A helical surface that mixes exposed hydrophobic side chains with charges of both signs poses an awkward chemical problem: a binder must cover the greasy parts without burying a charge that has no partner. Here that surface belongs to the Ras-binding domain of human PI3K catalytic subunit alpha, and the binder is an antibody Fv.

Target sequence: KGQIIVVIWVIVSPNNDKQKYTLKINHDCVPEQVIAEAIRKKTRSMLLSSEQLKLCVLEYQGKYILKVCGCDEYFLEKYPLSQYKYIRSCIMLGRMPNLMLMA

Starting design: VH: QVQLVQSGAEVKKPGSSVKVSCKASGYTFTDSLMNWVRQAPGQGLEYLGIIRVDDDYINYNEKFKGRVTITADKSTSTAYMELSSLRSEDTAVYYCARSASIPVPEPEWQYVWGQGTMVTVSS VL: DVVMTQSPLSLPVTLGQPASISCRSSQSVRLYKLVTSLYWFQQRPGQSPRRLIYQASTRDSGVPDRFSGSGSGTDFTLKISRVEAEDVGVYYCMQNRHRPHTFGQGTKLEIK

Modelled complex:
């Protein structure tokens, strides 16, 4: 209850390969928190200490925003995910939101 | 405060194994990266490996892969390092050292070392 | 393995004078733009090591401000502005950007 599954896609240079990260998060999370969780998952194999992880998260939060896959809808504000139309539609239809990290 | 207490000194014969324990207290054990480092007499520090306690994700120094096994027991907040097929060159003080695996406020007690465990390998 | 090369290996210093220890890595220890995975440890005689500096330049809690770290990429420096008797010991740099994590050889600081 209050949890949603969100798919985050990350484009990896130089081949433009897509890596996907599936997150279980509270629907009241703001976009910055979603980015933080995606980065924590992306970096888990690196065995980062807390200070390394904190800085990685800050770097990504400063460089990237979340975009809906397949359309020009961007999560630019600091609203809970549940207030975004796309997210509400996905919840209503029982579908997993698919978002992309964009520079 | 985070505190790491290691098991006592051991004298071992070549070809045997040693298992060093490292009991943690003072913080949530599963929020830890537990590192294992050794120091031969009069020598510098050498890295053995690391475990993320949360999910038991482990990385070993390839020099020791096959001989070293690192584990963690969440129920007792204790990490273990076992080194097999001991040689005289393995004579050293073995340390555990803890850092946090998730972001925490500063100041942080992130790199706390155990007191060390002397392992002497002699015939 | 990333080689961490310290210089000097032996550092006799007069009390109250500055000391400087160099650490050079064989590969960059930077992760992304903001993360420099370089650490300094102090090991006083007969004691376990203690972390002094993380992220190349950030002092750990309880570390006196006479200790400072600097550098980026592959070249790093630990400085003690005014050496005190309690600073005697061996100083190690360490990187944890690359596996396995590796230490420098150590620099033994002594009062002359």
């Amino acid at each position: 209850k209050g949890q949603i599954i969100v798919v985050i896609w990350v484009i990896v240079s130089p081949n433009n390969d897509k890596q996907k990260y599936t997150l279980k998060i509270n629907h009241d999370c703001v976009p910055e928190q979603v980015i933080a969780e995606a980065i924590r998952k992306k970096t888990r194999s690196m065995l980062l200490s807390s200070e390394q992880l904190k800085l990685c998260v800050l770097e990504y939060q400063g460089k990237y925003i979340l975009k809906v896959c397949g359309c020009d809808e961007y999560f630019l504000e600091k609203y809970p995910l549940s207030q975004y139309k796309y997210i509400r539609s996905c919840i209503m239809l029982g579908r997993m939101p698919n978002l992309m990290l964009m520079a | 405060q985070v505190q790491l207490v290691q098991s006592g000194a051991e004298v071992k014969k070549p070809g045997s194994s040693v298992k060093v324990s490292c009991k943690a207290s003072g913080y949530t054990f599963t929020d830890s990266l537990m590192n294992w480092v050794r120091q031969a007499p009069g020598q510098g520090l050498e890295y053995l490996g690391i475990i993320r306690v949360d999910d038991d994700y482990i990385n070993y120094n390839e020099k020791f892969k096959g001989r070293v096994t690192i584990t963690a027991d969440k129920s007792t907040s204790t990490a273990y390092m076992e080194l097999s097929s001991l040689r005289s060159e393995d004579t050293a003080v073995y340390y555990c050292a803890r850092s946090a695996s998730i972001p925490v406020p500063e100041p942080e007690w992130q790199y706390v070392w155990g007191q060390g465990t002397m392992v002497t390998v002699s015939s | 393995d990333v080689v961490m090369t310290q210089s000097p290996l032996s550092l006799p210093v007069t009390l109250g004078q500055p000391a400087s220890i160099s650490c050079r890595s064989s590969q960059s220890v930077r992760l992304y733009k903001l993360v420099t995975s370089l650490y300094w440890f102090q090991q006083r005689p007969g004691q376990s090591p203690r972390r002094l500096i993380y992220q190349a330049s950030t002092r750990d809690s309880g570390v006196p401000d006479r200790f400072s770290g600097s550098g980026s990429g592959t070249d790093f420096t630990l400085k003690i502005s005014r050496v005190e008797a309690e600073d005697v010991g061996v100083y190690y740099c360490m990187q944890n950007r690359h596996r396995p994590h590796t230490f420098g050889q150590g620099t033994k600081l002594e009062i002359k």

All structures and outcomes are computed rather than measured, and each ranking reflects how a structure prediction model rates that variant's interface. Each step is compared with the reference, the best design so far. Antibody residues are marked heavy or light and numbered sequentially along each chain.

## Step 1: light K33T

Light K33, in CDR-L1, meets target E59 through a backbone hydrogen bond. With threonine here, the design ranks slightly better and becomes the reference.

Light T33 keeps the backbone bond, adds one from its side chain and rests against E59. A short hydroxyl-bearing side chain probably engages this carboxylate more readily than a long, mobile lysine.

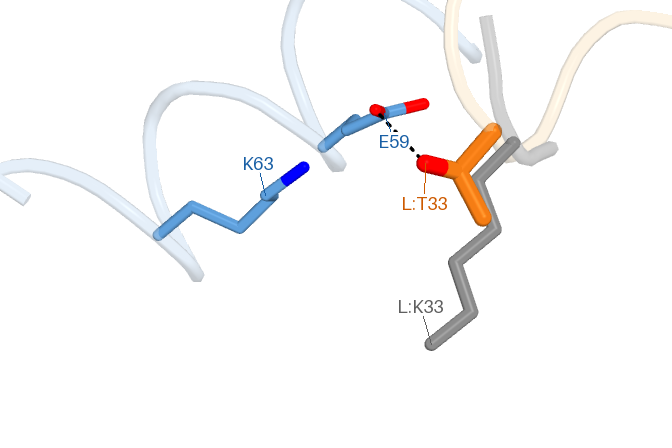
Light K33T near target E59 and K63, with the old side chain in gray, the new one in orange and target residues in blue. These views use one predicted model apiece and draw its polar contacts as dashes; a bond that most other predictions lack is treated as absent in the text.

## Step 2: heavy I102T

Heavy I102, in CDR-H3, only grazes target S50. The swap leaves the ranking about level and is not kept.

The new residue and heavy A100 each gain a backbone hydrogen bond to S50. These may merely replace bonds that the serine would otherwise make with water.

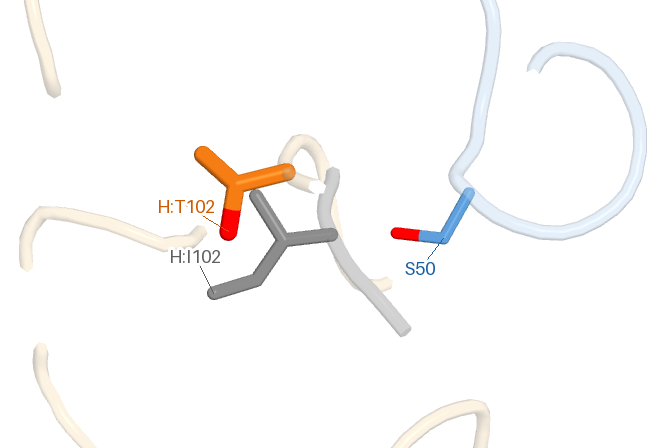
Heavy I102T beside target S50.

## Step 3: heavy Y57H

In CDR-H2, heavy Y57 lies across target S45 and L47. Histidine ranks worse, so tyrosine stays.

The smaller ring reaches L47 but not S45, and the light chain loses contacts with target M46 and K42. This position seems to need enough length to span both S45 and L47.

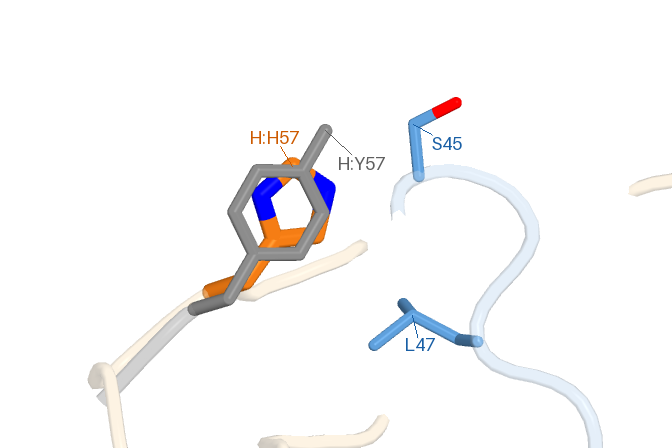
Heavy Y57H with target S45 and L47.

## Step 4: light Y32W

Light Y32, in CDR-L1, nestles among target I39, T43, C56 and Y60 and hydrogen-bonds to K42. The tryptophan variant ranks slightly worse and is set aside.

The indole picks up target E59 but gives up I39 and the bond to K42. The bulkier ring may fit this spot less neatly, a cost that new contacts elsewhere do not repay.

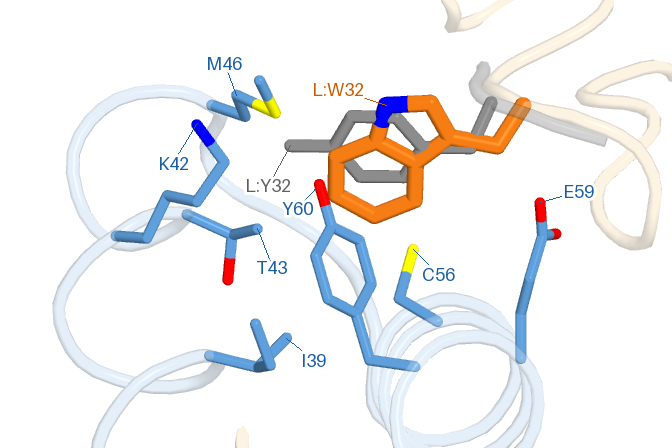
Light Y32W among target I39, K42, T43, C56, E59 and Y60.

## Step 5: heavy Q110K

Heavy Q110, in CDR-H3, leans against target E51. Lysine ranks about the same, and the reference stands.

Despite its complementary charge, the lysine finds no lasting partner on the target, while hydrogen bonds elsewhere are both gained and lost. An opposite charge nearby does not guarantee a salt bridge.

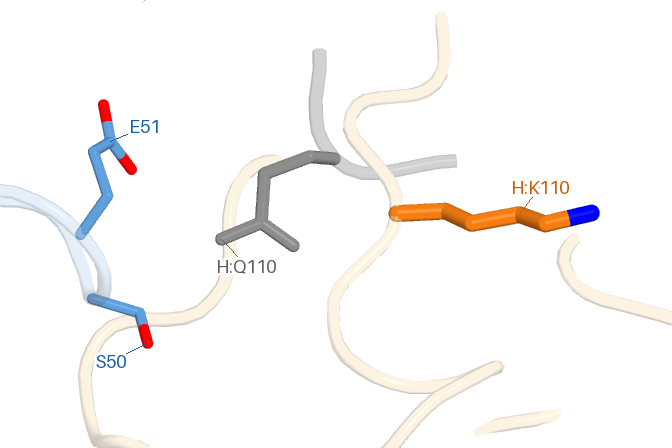
Heavy Q110K near target S50 and E51.

## Step 6: light L31V/Y32I/N96S

Light L31 touches target M46, L48 and C56, light Y32 occupies the neighboring patch around target T43 and Y60, and light N96 in CDR-L3 hydrogen-bonds to target Q52. Together, the three swaps rank far worse and are dropped.

The model cannot place this antibody reliably, so there are no new contacts to read. Shortening three contacting side chains plausibly removes too much support, but no single swap can be blamed.

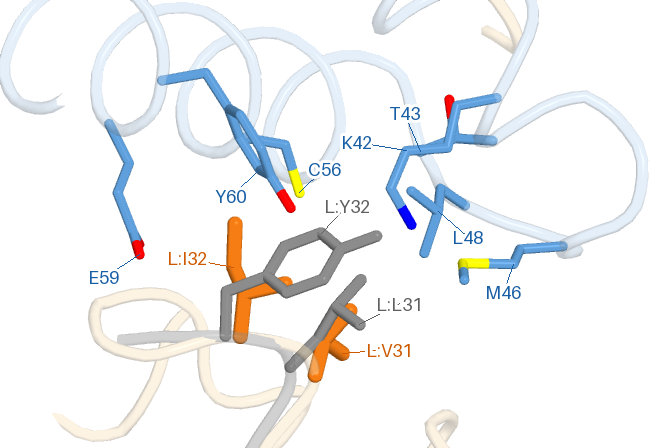
Light Y32I and L31V with target residues including M46, L48, C56 and Y60.

## Step 7: heavy Q110E

This swap puts an acid in place of the heavy-chain glutamine that touches target E51. The design ranks worse, and glutamine remains.

Glutamate makes no stable target contact, and heavy D54 loses its salt bridge to target R44. Since lysine also gives up the E51 contact without a penalty, repulsion between the two carboxylates is a likelier cause than that lost contact.

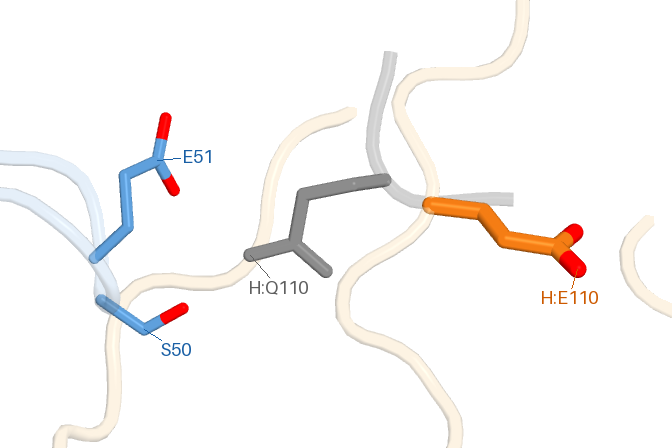
Heavy Q110E near target S50 and E51.

## Step 8: light R99M

Light R99, in CDR-L3, donates a hydrogen bond to the backbone of target S45. Methionine ranks better and is carried forward.

Light M99 settles against target L47, which heavy L33, R52 and Y57 also touch. A flexible nonpolar side chain probably suits this leucine better than a charged one does. The gain comes despite losing both the S45 bond and a salt bridge between light R51 and target E51.

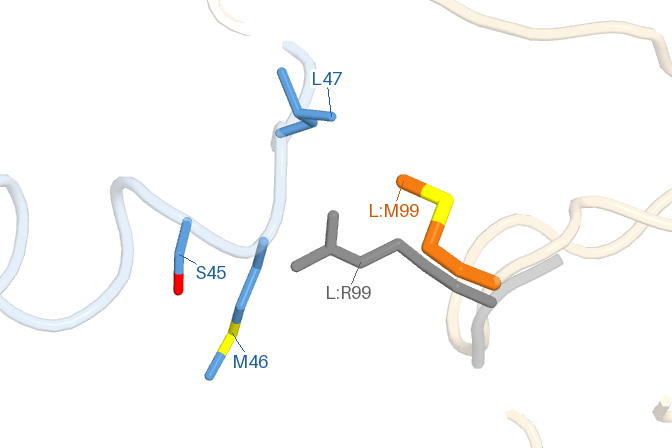
Light R99M beside target S45, M46 and L47.

## Step 9: heavy M34I/I102T/P105S

Heavy M34 in CDR-H1 and heavy P105 in CDR-H3 have no persistent target contact, while heavy I102 brushes target S50. The ranking hardly moves, and none of the swaps is kept.

The replacements engage the target as little as the originals do, which probably explains the level result.

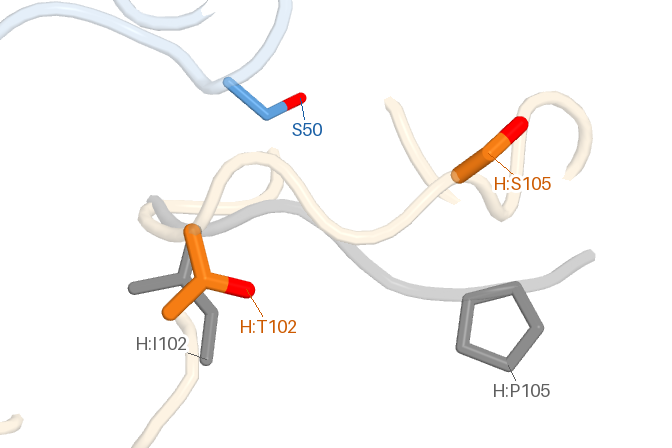
Heavy I102T and P105S, shown with target S50.

## Step 10: light Y32R/T33H/Y39N

In the reference, light Y32 sits against the patch around target Y60, light T33 bonds to target E59, and light Y39 touches and bonds to target E51. This combination ranks about the same and is not adopted.

Light R32 forms a salt bridge with E59 and hydrogen bonds to target Y60 and Y64, and light H33 bonds to target E59 and K63. Light N39, however, falls short of E51, and heavy D54 lets go of target R44. Gains and losses may cancel.

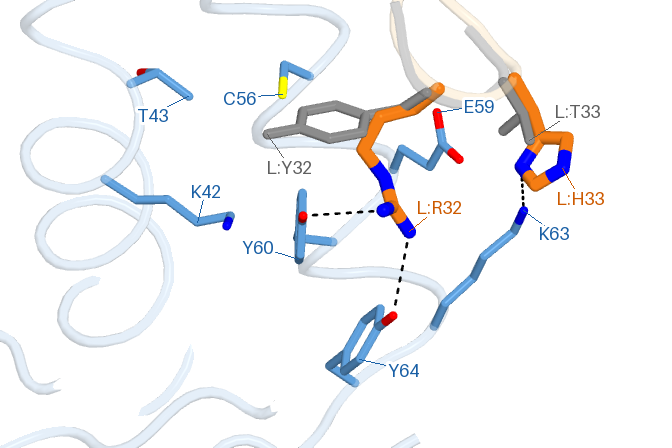
Light Y32R and T33H with target residues including E59, Y60, K63 and Y64.

## Step 11: heavy Y57K/I102G and light S37N

Heavy Y57 covers target S45 and L47, heavy I102 skims target S50, and light S37 in CDR-L1 hydrogen-bonds to target Q52. The variant ranks slightly better, so all three swaps enter the reference.

Heavy K57 spans both S45 and L47, as histidine does not, and light N37 keeps the Q52 bond. Heavy A100, S101 and G102 gain backbone hydrogen bonds to S50, while heavy P103 reaches target R40. Glycine may let the loop draw closer, though this step cannot apportion the credit.

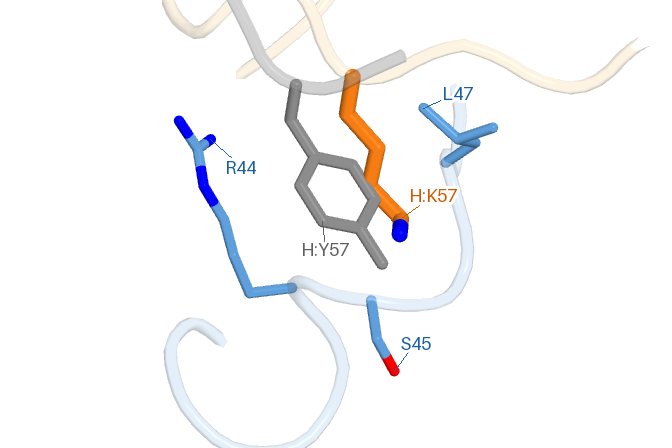
Heavy Y57K with target R44, S45 and L47.

## Step 12: heavy P105S

Heavy P105 still has no regular partner on the target. Swapped alone for serine, it gives an essentially unchanged ranking, and proline stays.

Serine finds no partner either. As in step 9, this part of the loop appears to tolerate the change.

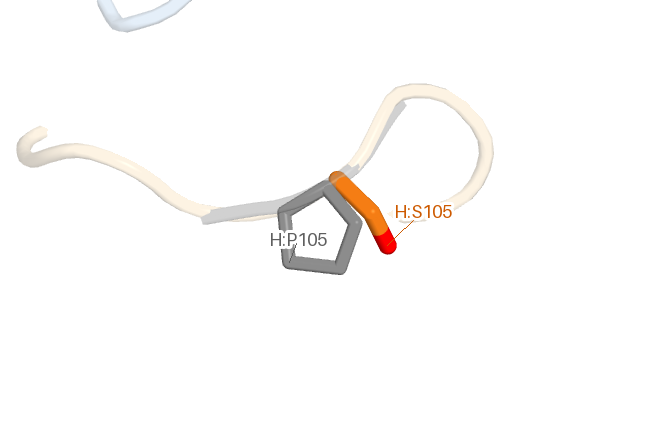
Heavy P105S, with no target residue near enough to draw.

## Step 13: light N37S

Light N37, bonded to target Q52, returns to the original serine. The two versions rank about equally, so the reference keeps asparagine.

Serine bonds to Q52 too, and either small polar residue seems adequate. The slight gain in step 11 therefore probably comes from one or both heavy-chain swaps.

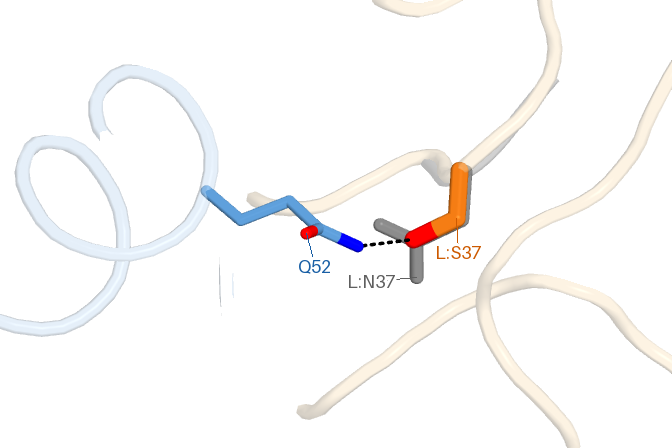
Light N37S beside target Q52.

## Step 14: heavy P103L

Heavy P103, in CDR-H3, rests against target R40. Leucine here ranks worse and is discarded.

The leucine contacts target R44 instead, and R44 loses its packing with heavy R52 and its salt bridge with heavy D54. The loop's bonds around target S50 also rearrange. Proline probably holds the loop in shape, whereas leucine may intrude on the grip that CDR-H2 has on R44.

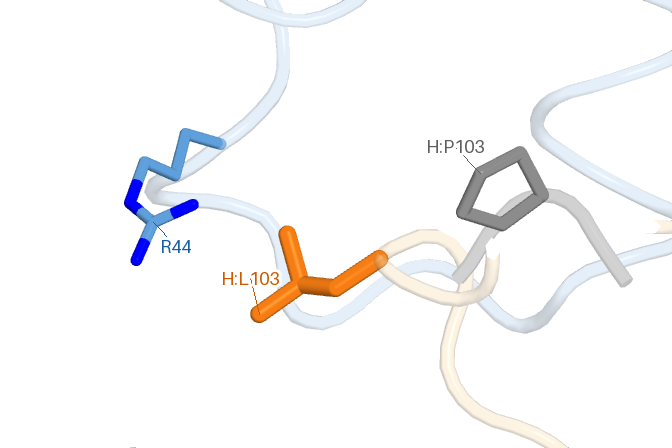
Heavy P103L near target R44, with the old binder laid onto the new pose.

## Step 15: light Y32R

Light Y32 now lies against target C56, E59 and Y60. Arginine on its own ranks level with the reference, and tyrosine is retained.

Light R32 forms a salt bridge with E59 and both touches and hydrogen-bonds to Y60, but leaves C56. Exchanging aromatic coverage for polar bonds appears to be an even trade.

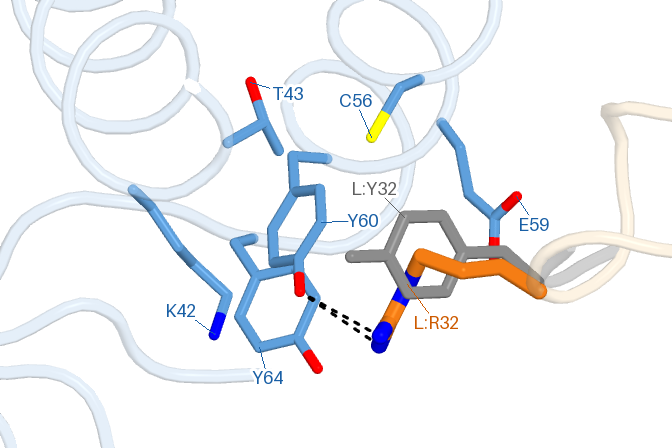
Light Y32R with target residues including C56, E59 and Y60.

## The resulting design

The best design overall is the reference from step 11, carrying heavy Y57K/I102G and light K33T/S37N/R99M. It ranks far better than the start, and its predicted interface is moderately confident.

Final design: VH: QVQLVQSGAEVKKPGSSVKVSCKASGYTFTDSLMNWVRQAPGQGLEYLGIIRVDDDKINYNEKFKGRVTITADKSTSTAYMELSSLRSEDTAVYYCARSASGPVPEPEWQYVWGQGTMVTVSS VL: DVVMTQSPLSLPVTLGQPASISCRSSQSVRLYTLVTNLYWFQQRPGQSPRRLIYQASTRDSGVPDRFSGSGSGTDFTLKISRVEAEDVGVYYCMQNRHMPHTFGQGTKLEIK

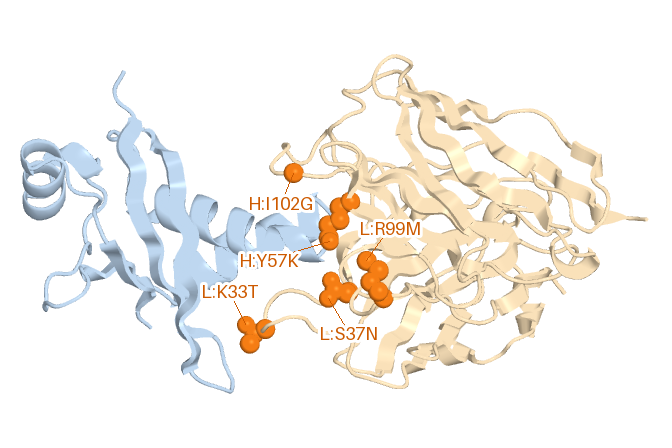
The whole final complex, with the target in pale blue, the binder in pale orange and side chains that differ from the start as orange spheres.

## What this target wants

The predictions favor nonpolar cover for target L47. Methionine at light 99 gives the clearest single gain in predicted binding, and heavy 57 appears to need the reach of tyrosine or lysine to cover target S45 as well.

Around that patch, the favored design gives polar groups suitable partners. Heavy D54 and D55 pair with target R44, the CDR-H3 backbone bonds to target S50, and light Y39 meets target E51. Target Q52 takes light N96 plus serine or asparagine at light 37, and target E59 suits threonine at light 33. At light 32, tyrosine and arginine serve about equally, and tryptophan slightly less well.

The predictions disfavor an acid at heavy 110, histidine at heavy 57, leucine in place of heavy P103, and shrinking light 31, 32 and 96 together. Added hydrogen bonds and salt bridges often leave the ranking unchanged, so each swap is best judged by what it displaces as well as by what it adds.